Q: The target is a haem-binding uptake Tiki superfamily ChaN domain-containing protein from Betaproteobacteria, possibly just one domain of it. Its sequence is: MRKLTRFTSAAAALALASLLSACATQAEKPVSGSKILLLGEVHDNPDGHAQRYADLQKLVVAGWRPAIAMEQFDRENQAELTQAQATCNDADCIISKVGNKRWEWPHYRPVIQLAIDYKLPLLAANLSRADAARVMREGYAAVLDKNIIASYELDQPLPTVVVDGQRAAMESGHCGKMPDNIVPSMVRAQVARDVVMAKIVTENADRGVVLLAGNGHVRRDLGVPVWLPASQQASLQIHGYVETDDSKSGGASIASTASIYDVSHVVKTHTRPDPCLSIQAPKNTN

The starting design is an 89-residue minibinder: MVNLDDLSEDEAEALALRLLRDWQRAAREFREHRERIERRRDRDRDDEDDEELRRAQKEENKYQFEFYKVFFLSFQKNPAKRAEFLKKL

Backbone model:
């Protein structure tokens, strides 16, 4: 008869305690009460939306009660969004009252429901498409008041690193060089959106705030973080949700994102047509 | 002026395609004016030729700007819709 001597619970308890300690030290846990969390997205990626929702849900279930700022709602509709949240019992009710035709709302239904269930204020973080068009044509003063322009120094030339970086990001997303005469207007519109989002984040930082926006808005080097005051940088945590593929250049590698996000989440690349296969703008007349 | 907030993605696509066609037409008209003026002898060229060329350039620049404005501000939220639009060019 072979007697199998099994090692006891003491070794399993030590291993379990070690794993729990490692998980606690690796966890992206905002400090309760005043944490700023920026969570990126690829707008049409189902896996990215699911991972981001799970990450946020975990923090809220653990007791964090931030305001939820969303790119999907335009700032002029904040009063309607607040009213809808006070009267609606589900996310579809809010979406029917305040949603617009431009977003794939099923992706956002879970986070909106989370905000209803835990009474987390929903914040309209975006500059509208119409106001962004006015900024492109007429400049910041068409839609931003002078106090915002002064506070964010938008009456000064933009930093060269921001202008060049935004151009490069636009050219990457649009399959090549953008016209030199158009780029300044497009950069101005993107900066105006980042500033509007930064203002919402700054005003809600004391209670804790999460911004849900595209990866391009949350990146440290070009997005909302550029426009946050120095006093808030220590409480800022940035998560990118990035498509990567070893055989393709469609998403960013994890190594290339380490300088622009505090945490980079790999999401399954969403299958879509390659937009760059047959693009040709009309020839310039120079 | 069309309020872009009132447009669905399909309506923004239709507008962008119309602006692209207008830009293409204006670019072609500018090249045709320039070529016509370049073929003329210097003694036959006048101030109206230069003003027509300036107007044609301004028309092209207007439609180029309007196209990129609608294209940039639409489709940002849906890369697959943007990709489908670009295939129609």
């Amino acid at each position: 008869m072979r007697k199998l001597t099994r090692f006891t619970s003491a070794a399993a308890a030590l291993a379990l305690a070690s794993l729990l300690s490692a998980c606690a030290t690796q966890a992206e846990k905002p400090v309760s009460g005043s944490k700023i969390l920026l969570l990126g997205e690829v707008h049409d990626n189902p896996d990215g939306h699911a991972q981001r929702y799970a990450d946020l849900q975990k923090l809220v279930v653990a007791g964090w009660r931030p305001a939820i700022a969303m790119e999907q709602f335009d700032r002029e509709n904040q009063a309607e969004l607040t009213q809808a949240q006070a009267t609606c019992n589900d996310a579809d009710c809010i979406i029917s009252k305040v949603g617009n035709k431009r977003w794939e709302w099923p992706h956002y239904r879970p986070v909106i429901q989370l905000a209803i269930d835990y009474k987390l204020p929903l914040l309209a973080a975006n500059l509208s498409r119409a106001d962004a068009a006015r900024v492109m044509r007429e400049g910041y003063a068409a839609v931003l008041d002078k106090n915002i322009i002064a506070s964010y120094e938008l009456d000064q030339p933009l930093p060269t690193v921001v202008v060049d970086g935004q151009r490069a990001a636009m050219e990457s997303g649009h399959c090549g060089k953008m016209p030199d005469n158009i780029v300044p207007s497009m950069v101005r519109a993107q900066v105006a959106r980042d500033v509007v989002m930064a203002k919402i984040v700054t005003e809600n930082a004391d209670r804790g705030v999460v911004l849900l926006a595209g990866n391009g808005h949350v990146r440290r080097d070009l997005g909302v973080p550029v426009w946050l005051p120095a006093s808030q940088q220590a409480s800022l945590q940035i998560h990118g949700y990035v498509e990567t593929d070893d055989s393709k250049s469609g998403g960013a590698s994890i190594a290339s994102t380490a300088s622009i996000y505090d945490v980079s989440h790999v999401v399954k690349t969403h299958t879509r047509p390659d937009p760059c296969l047959s693009i040709q703008a009309p020839k310039n007349t120079n | 002026m069309v309020n872009l907030d009132d447009l669905s993605e399909d309506e923004a696509e239709a507008l962008a395609l119309r602006l692209l066609r207008d830009w293409q037409r204006a670019a072609r008209e500018f090249r045709e004016h320039r070529e016509r003026i370049e073929r003329r002898r210097d003694r036959d060229r006048d101030d109206e030729d230069d003003e027509e060329l300036r107007r044609a350039q301004k028309e092209e620049n207007k439609y180029q700007f309007e196209f990129y404005k609608v294209f940039f501000l639409s489709f940002q939220k849906n890369p697959a819709k943007r990709a489908e639009f670009l295939k129609k060019l």

What does the site look like?

A: Every structure and binding effect here is inferred by computation, not measured. The binder's second helix lies against a methionine-rich surface that includes target Met136, Met170, Met178 and Met186. Its third helix meets a target loop carrying Pro273 and Pro275. Binder loops reach a more polar area around target His43, Arg102, Arg129 and Arg193.

Q: With the starting sequence as the working design, what does Arg28Lys do?

A: Predicted affinity is essentially unchanged. Position 28 sits in the binder's first helix, and neither positively charged side chain makes a lasting contact with the target. The working design keeps Arg28.

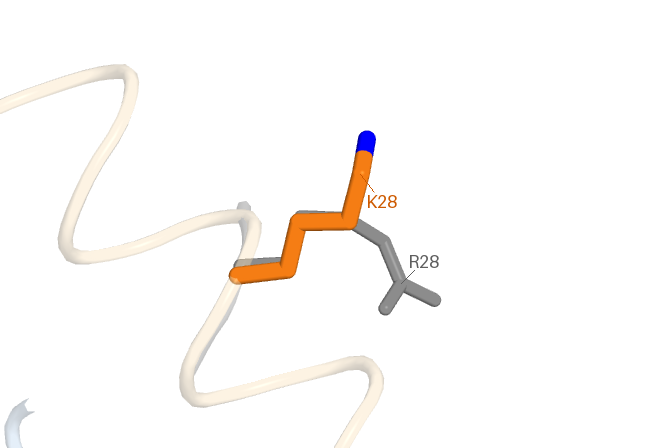
Arg28Lys, with the old side chain gray and the new one orange; target residues, blue in close-ups, are too distant to be drawn here. Each close-up shows one of several predicted models, with close polar atoms joined by dashes; the text counts only contacts that most of the models share.

Q: What about Asp5Met/Glu60Asn?

A: Predicted affinity decreases sharply. In the binder's opening loop, Asp5 forms a salt bridge with target Arg102 and hydrogen bonds with Ser128 and the backbone of Arg129 and Ala130. Glu60, in the second helix, only grazes target Lys283 and Asn284. The mutant cannot be placed reliably on the target. Losing the aspartate's polar bonds is a plausible cause, but this pair does not separate the two mutations, and neither is kept.

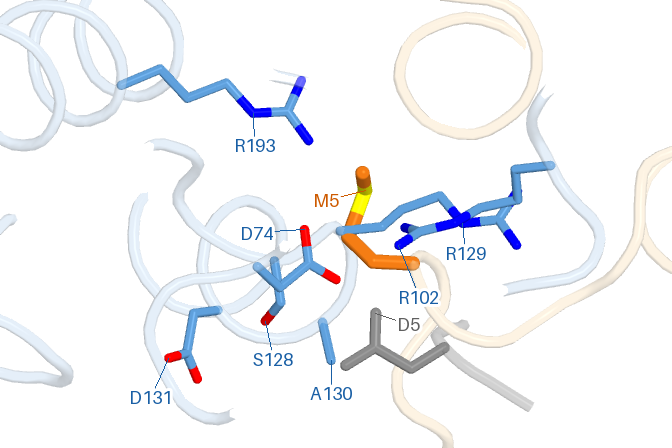
Asp5Met, overlaid on the earlier design's pose, with target residues including Arg102, Ser128, Arg129 and Ala130.

Q: How does Phe72His fare?

A: It is expected to reduce affinity greatly. Phe72, in the binder's second helix, rests against target Met170 and Met186, whereas the histidine mutant has no convincing bound arrangement. Methionines mould well around a nonpolar ring, so the smaller, more polar histidine probably suits this patch poorly. Phe72 stays.

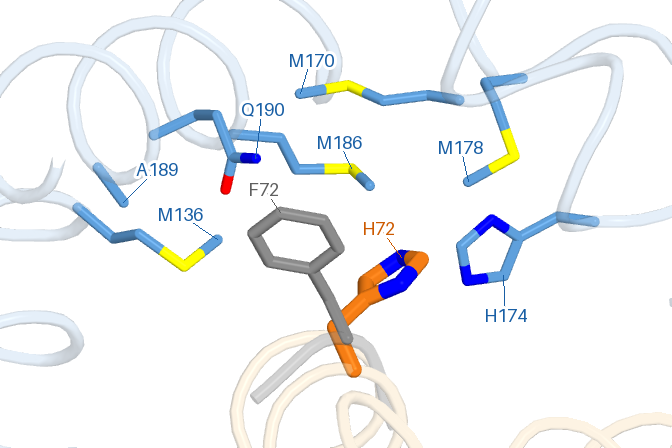
Phe72His, overlaid on the earlier design's pose, with target residues including Met136, Met170, His174 and Met186.

Q: And Tyr68Ile?

A: Predicted affinity decreases steeply. One helical turn from Phe72, binder Tyr68 lies against target Met178, Pro179 and Ile182. With isoleucine, the binder's placement becomes uncertain. Being hydrophobic is apparently not enough, as a short, branched side chain may fail to cover the surface that a flat ring spans. The mutation is dropped.

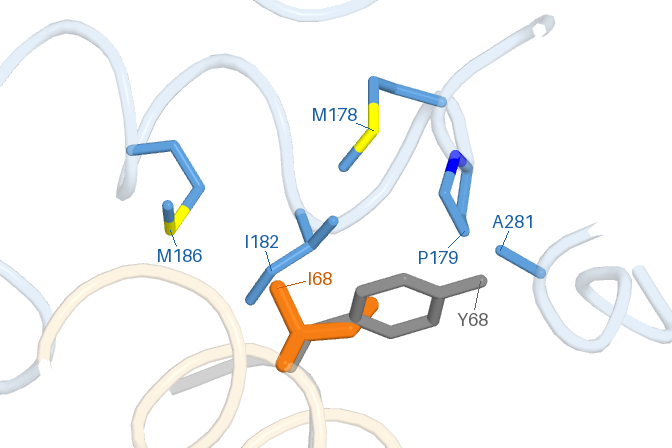
Tyr68Ile beside target Met178, Pro179, Ile182, Met186 and Ala281.

Q: What happens with Ala12Gln/Gln24Phe?

A: This pair is expected to reduce affinity substantially and is not kept. Both positions are in the binder's first helix, where Ala12 brushes target Arg129 and Gln24 leans on target Pro282. Both replacements add bulk, but there is no dependable model of the mutant complex, and those modest original contacts do not explain so large a loss.

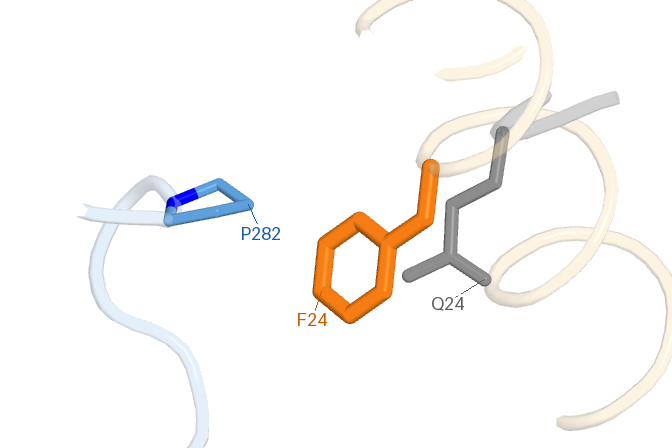
Gln24Phe beside target Pro282.

Q: What is the effect of Gln76Glu?

A: Predicted affinity increases. Binder Gln76, in the loop between the second and third helices, hardly reaches target His43 and Gln190. Glutamate is similar in size but negatively charged, and it forms a salt bridge with target Arg193, which probably drives the gain. Among other shifts, binder Glu66 pairs with target Arg137 and binder Phe72 reaches Gln190, while binder Leu4 loses a backbone hydrogen bond to Arg129. Gln76Glu enters the working design.

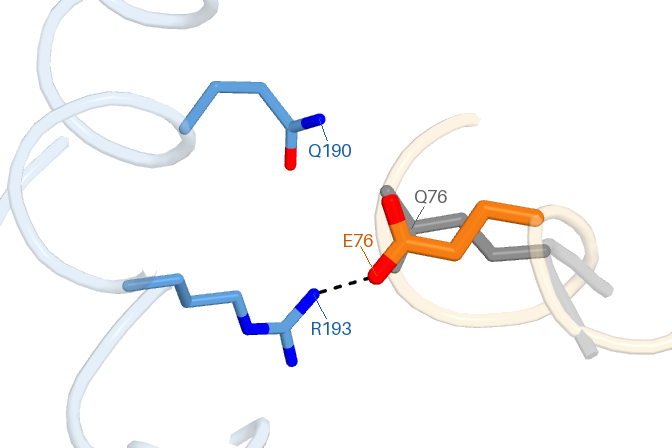
Gln76Glu with target Gln190 and Arg193.

Q: On that background, what does Asp5Val do?

A: It brings a large decrease in predicted affinity, so Asp5 stays. Valine's side chain cannot reproduce the salt bridge to target Arg102 or the hydrogen bonds to Ser128, Arg129 and Ala130, and no trustworthy bound structure emerges. This time position 5 changes alone. Target Arg129 and Ala130 begin a helix, where exposed backbone amides typically welcome a carboxylate. That benefit seems to outweigh any repulsion from the target's nearby Asp74 and Glu76.

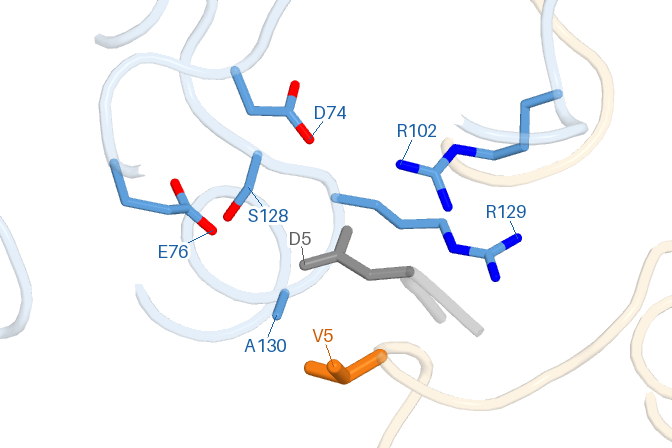
Asp5Val with target Asp74, Glu76, Arg102, Ser128, Arg129 and Ala130.

Q: How about Lys77Asn?

A: It is expected to enhance affinity greatly. In the same binder loop as position 76, Lys77 touches target His43 and Trp103 and forms a salt bridge with Glu71, but its positive charge also lies near target Arg193. Asparagine gives up the salt bridge, sits against Arg102 and Trp103, and hydrogen bonds to Arg129 and the backbone of Arg102. A short, neutral amide likely fits this arginine-rich area better than another positive charge. The working design now carries Gln76Glu/Lys77Asn.

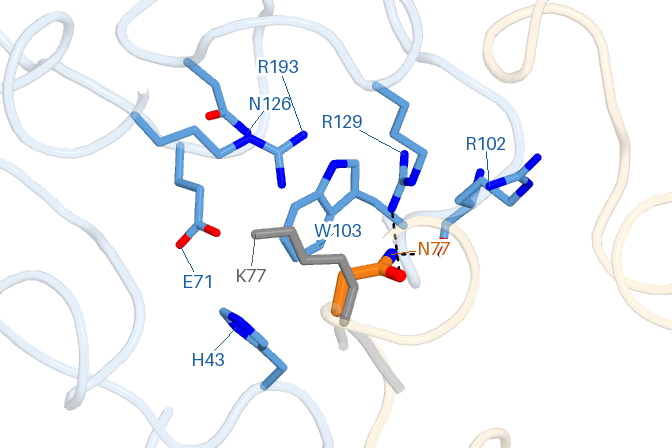
Lys77Asn among target residues including His43, Glu71, Arg102, Trp103, Arg129 and Arg193.

Q: What comes of Tyr68Phe/Leu89Val?

A: Predicted affinity holds about level. Binder Phe68 retains the tyrosine's contacts with target Met178, Pro179 and Ile182 and adds Ile279, suggesting that the hydroxyl is dispensable. At the binder's C-terminus, Leu89 skims target Ser278, while Val89 has no persistent partner. Neither mutation is adopted from this mutant.

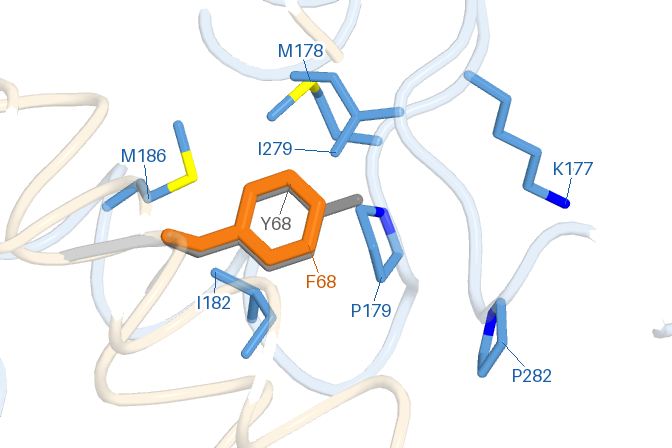
Tyr68Phe with target residues including Met178, Pro179, Ile182 and Ile279.

Q: And Ser74Met?

A: Predicted affinity decreases. Ser74, at the end of the binder's second helix, makes only glancing contact with target Arg102 and Arg129. Methionine settles against Arg129, but binder Asn77 loses both its packing and its hydrogen bond with Arg102, and binder Phe72 loses touch with Met136. The added bulk may disturb a neighboring arrangement worth more than the new contact. Ser74 is retained.

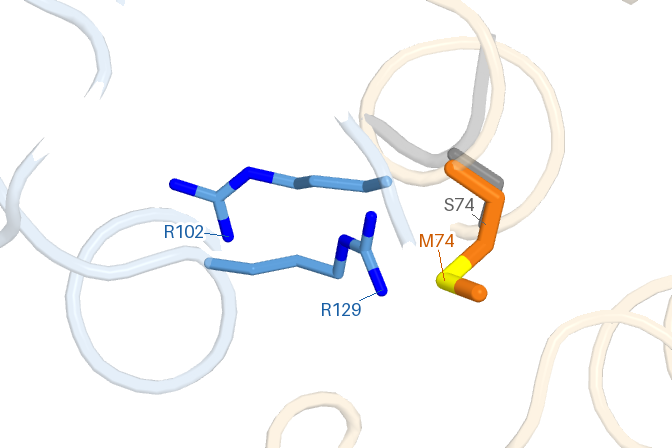
Ser74Met beside target Arg102 and Arg129.

Q: What does Leu89Val do alone?

A: It is expected to leave affinity much the same. Here the binder's terminal valine rests on target Ile279, replacing leucine's faint contact with Ser278. Chain ends are often mobile, which may be why this exchange counts for little. The working design keeps Leu89.

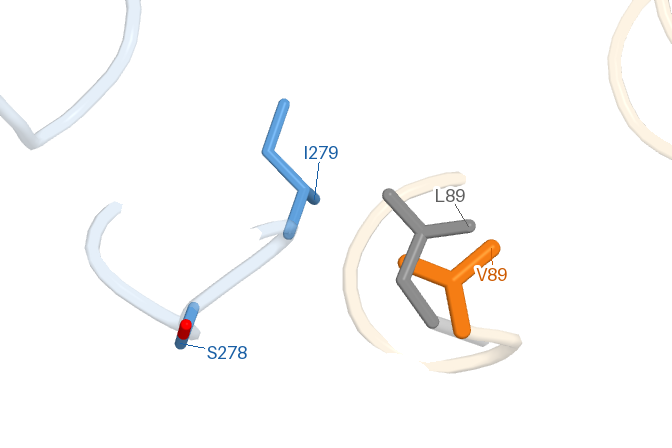
Leu89Val beside target Ser278 and Ile279.

Q: How does Asn61Arg/Tyr68Phe compare?

A: Predicted affinity increases, and both mutations join the working design. Both lie in the binder's second helix. Position 61 has no stable target contact before or after, and Phe68 covers target Met178, Pro179 and Ile182 just as tyrosine does. Nearby, binder Phe71 gains contact with target Met178, Phe72 with His174, and Asn77 with His43, though some packing is lost elsewhere.

These shifts do not clearly explain the gain. The neutral result for Tyr68Phe/Leu89Val hints that Arg61 or the combination matters, but Asn61Arg is not assessed alone, so the credit belongs to the pair.

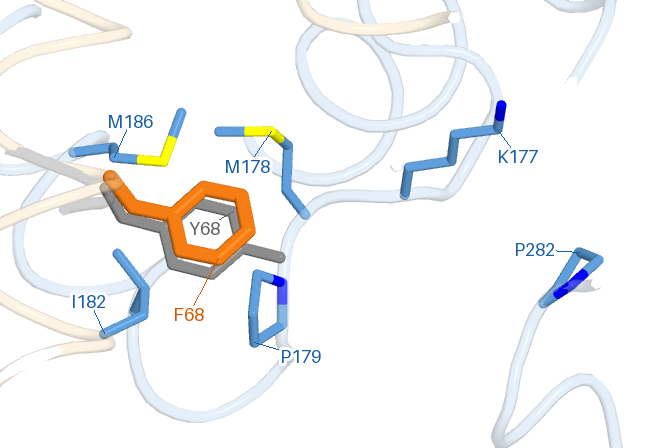
Tyr68Phe, from Asn61Arg/Tyr68Phe, with target residues including Met178, Pro179, Ile182 and Met186.

Q: What about Asp5Phe/Pro79His?

A: Predicted affinity decreases markedly, and the pair is discarded. Binder Phe5 barely reaches target Asp74 and Arg102, and the aspartate's hydrogen bonds to Ser128, Arg129 and Ala130 are gone. Binder Asn77 also loses its hydrogen bonds to Arg102 and Arg129, gaining one to His43. In the binder's third helix, His79 keeps proline's contacts with target Asp44 and Arg272. The loss agrees with the other Asp5 replacements, although a cost from Pro79His cannot be excluded.

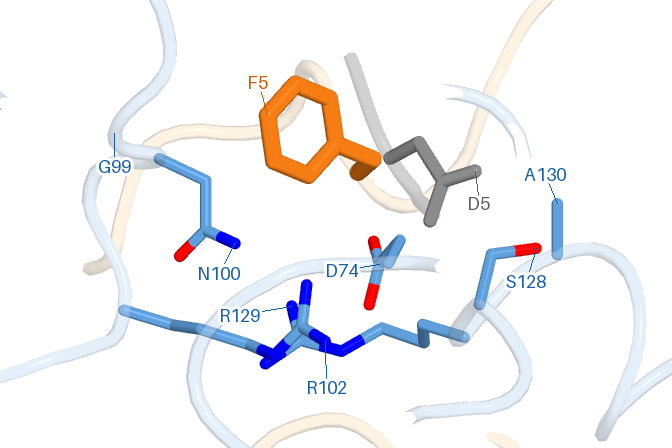
Asp5Phe with target residues including Asp74, Arg102, Ser128, Arg129 and Ala130.

Q: What does Leu86Arg do?

A: It is expected to reduce affinity severely. Leu86, in the binder's third helix, nestles against target His174, Lys177 and Pro275, and its backbone hydrogen bonds to Lys177. Arginine instead bonds to the backbone of Pro275 and lies along Leu277 and Ile279, leaving His174 and Lys177 behind. A compact hydrophobic side chain probably fills this niche better than a long, charged one. Leu86 stays.

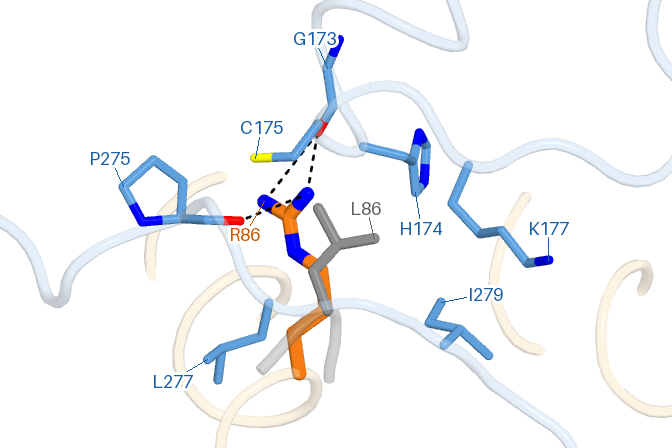
Leu86Arg with target residues including His174, Lys177, Pro275, Leu277 and Ile279.

Q: Which design is best overall?

A: The one carrying Asn61Arg/Tyr68Phe/Gln76Glu/Lys77Asn. Its predicted affinity is far higher than the starting design's, and its interface is modelled with confidence. Its sequence is: MVNLDDLSEDEAEALALRLLRDWQRAAREFREHRERIERRRDRDRDDEDDEELRRAQKEERKYQFEFFKVFFLSFENNPAKRAEFLKKL

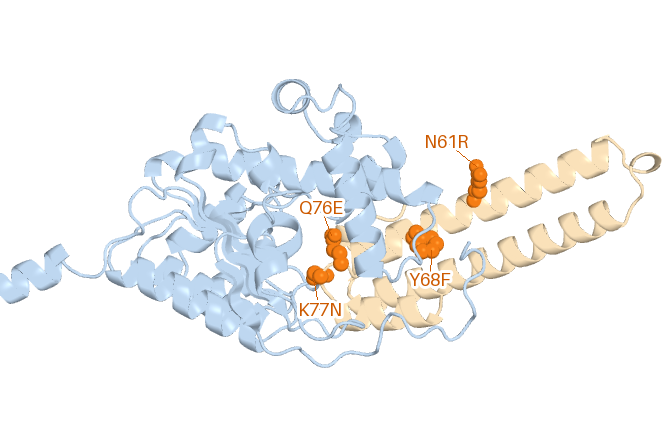
The whole final complex, with the target pale blue, the binder pale orange and side chains that differ from the start as orange spheres.

Q: So what does this target want from a binder?

A: The predictions favor aromatic rings against the methionine-rich surface: phenylalanine at binder position 72, and phenylalanine or tyrosine at 68. Binder Phe65, Phe71 and Leu73 extend that packing, though no mutant probes them, and leucine suits position 86. Arg61 is favored together with Phe68, for reasons the contacts leave unclear.

In the polar area, they favor aspartate at binder position 5 to hydrogen bond with the start of a target helix, glutamate at 76 to pair with target Arg193, and neutral asparagine at 77 to bond with target Arg102 and Arg129. They argue against hydrophobic replacements for Asp5, isoleucine at 68, histidine at 72, the bulk of methionine at 74, and long, positively charged side chains at 77 or 86.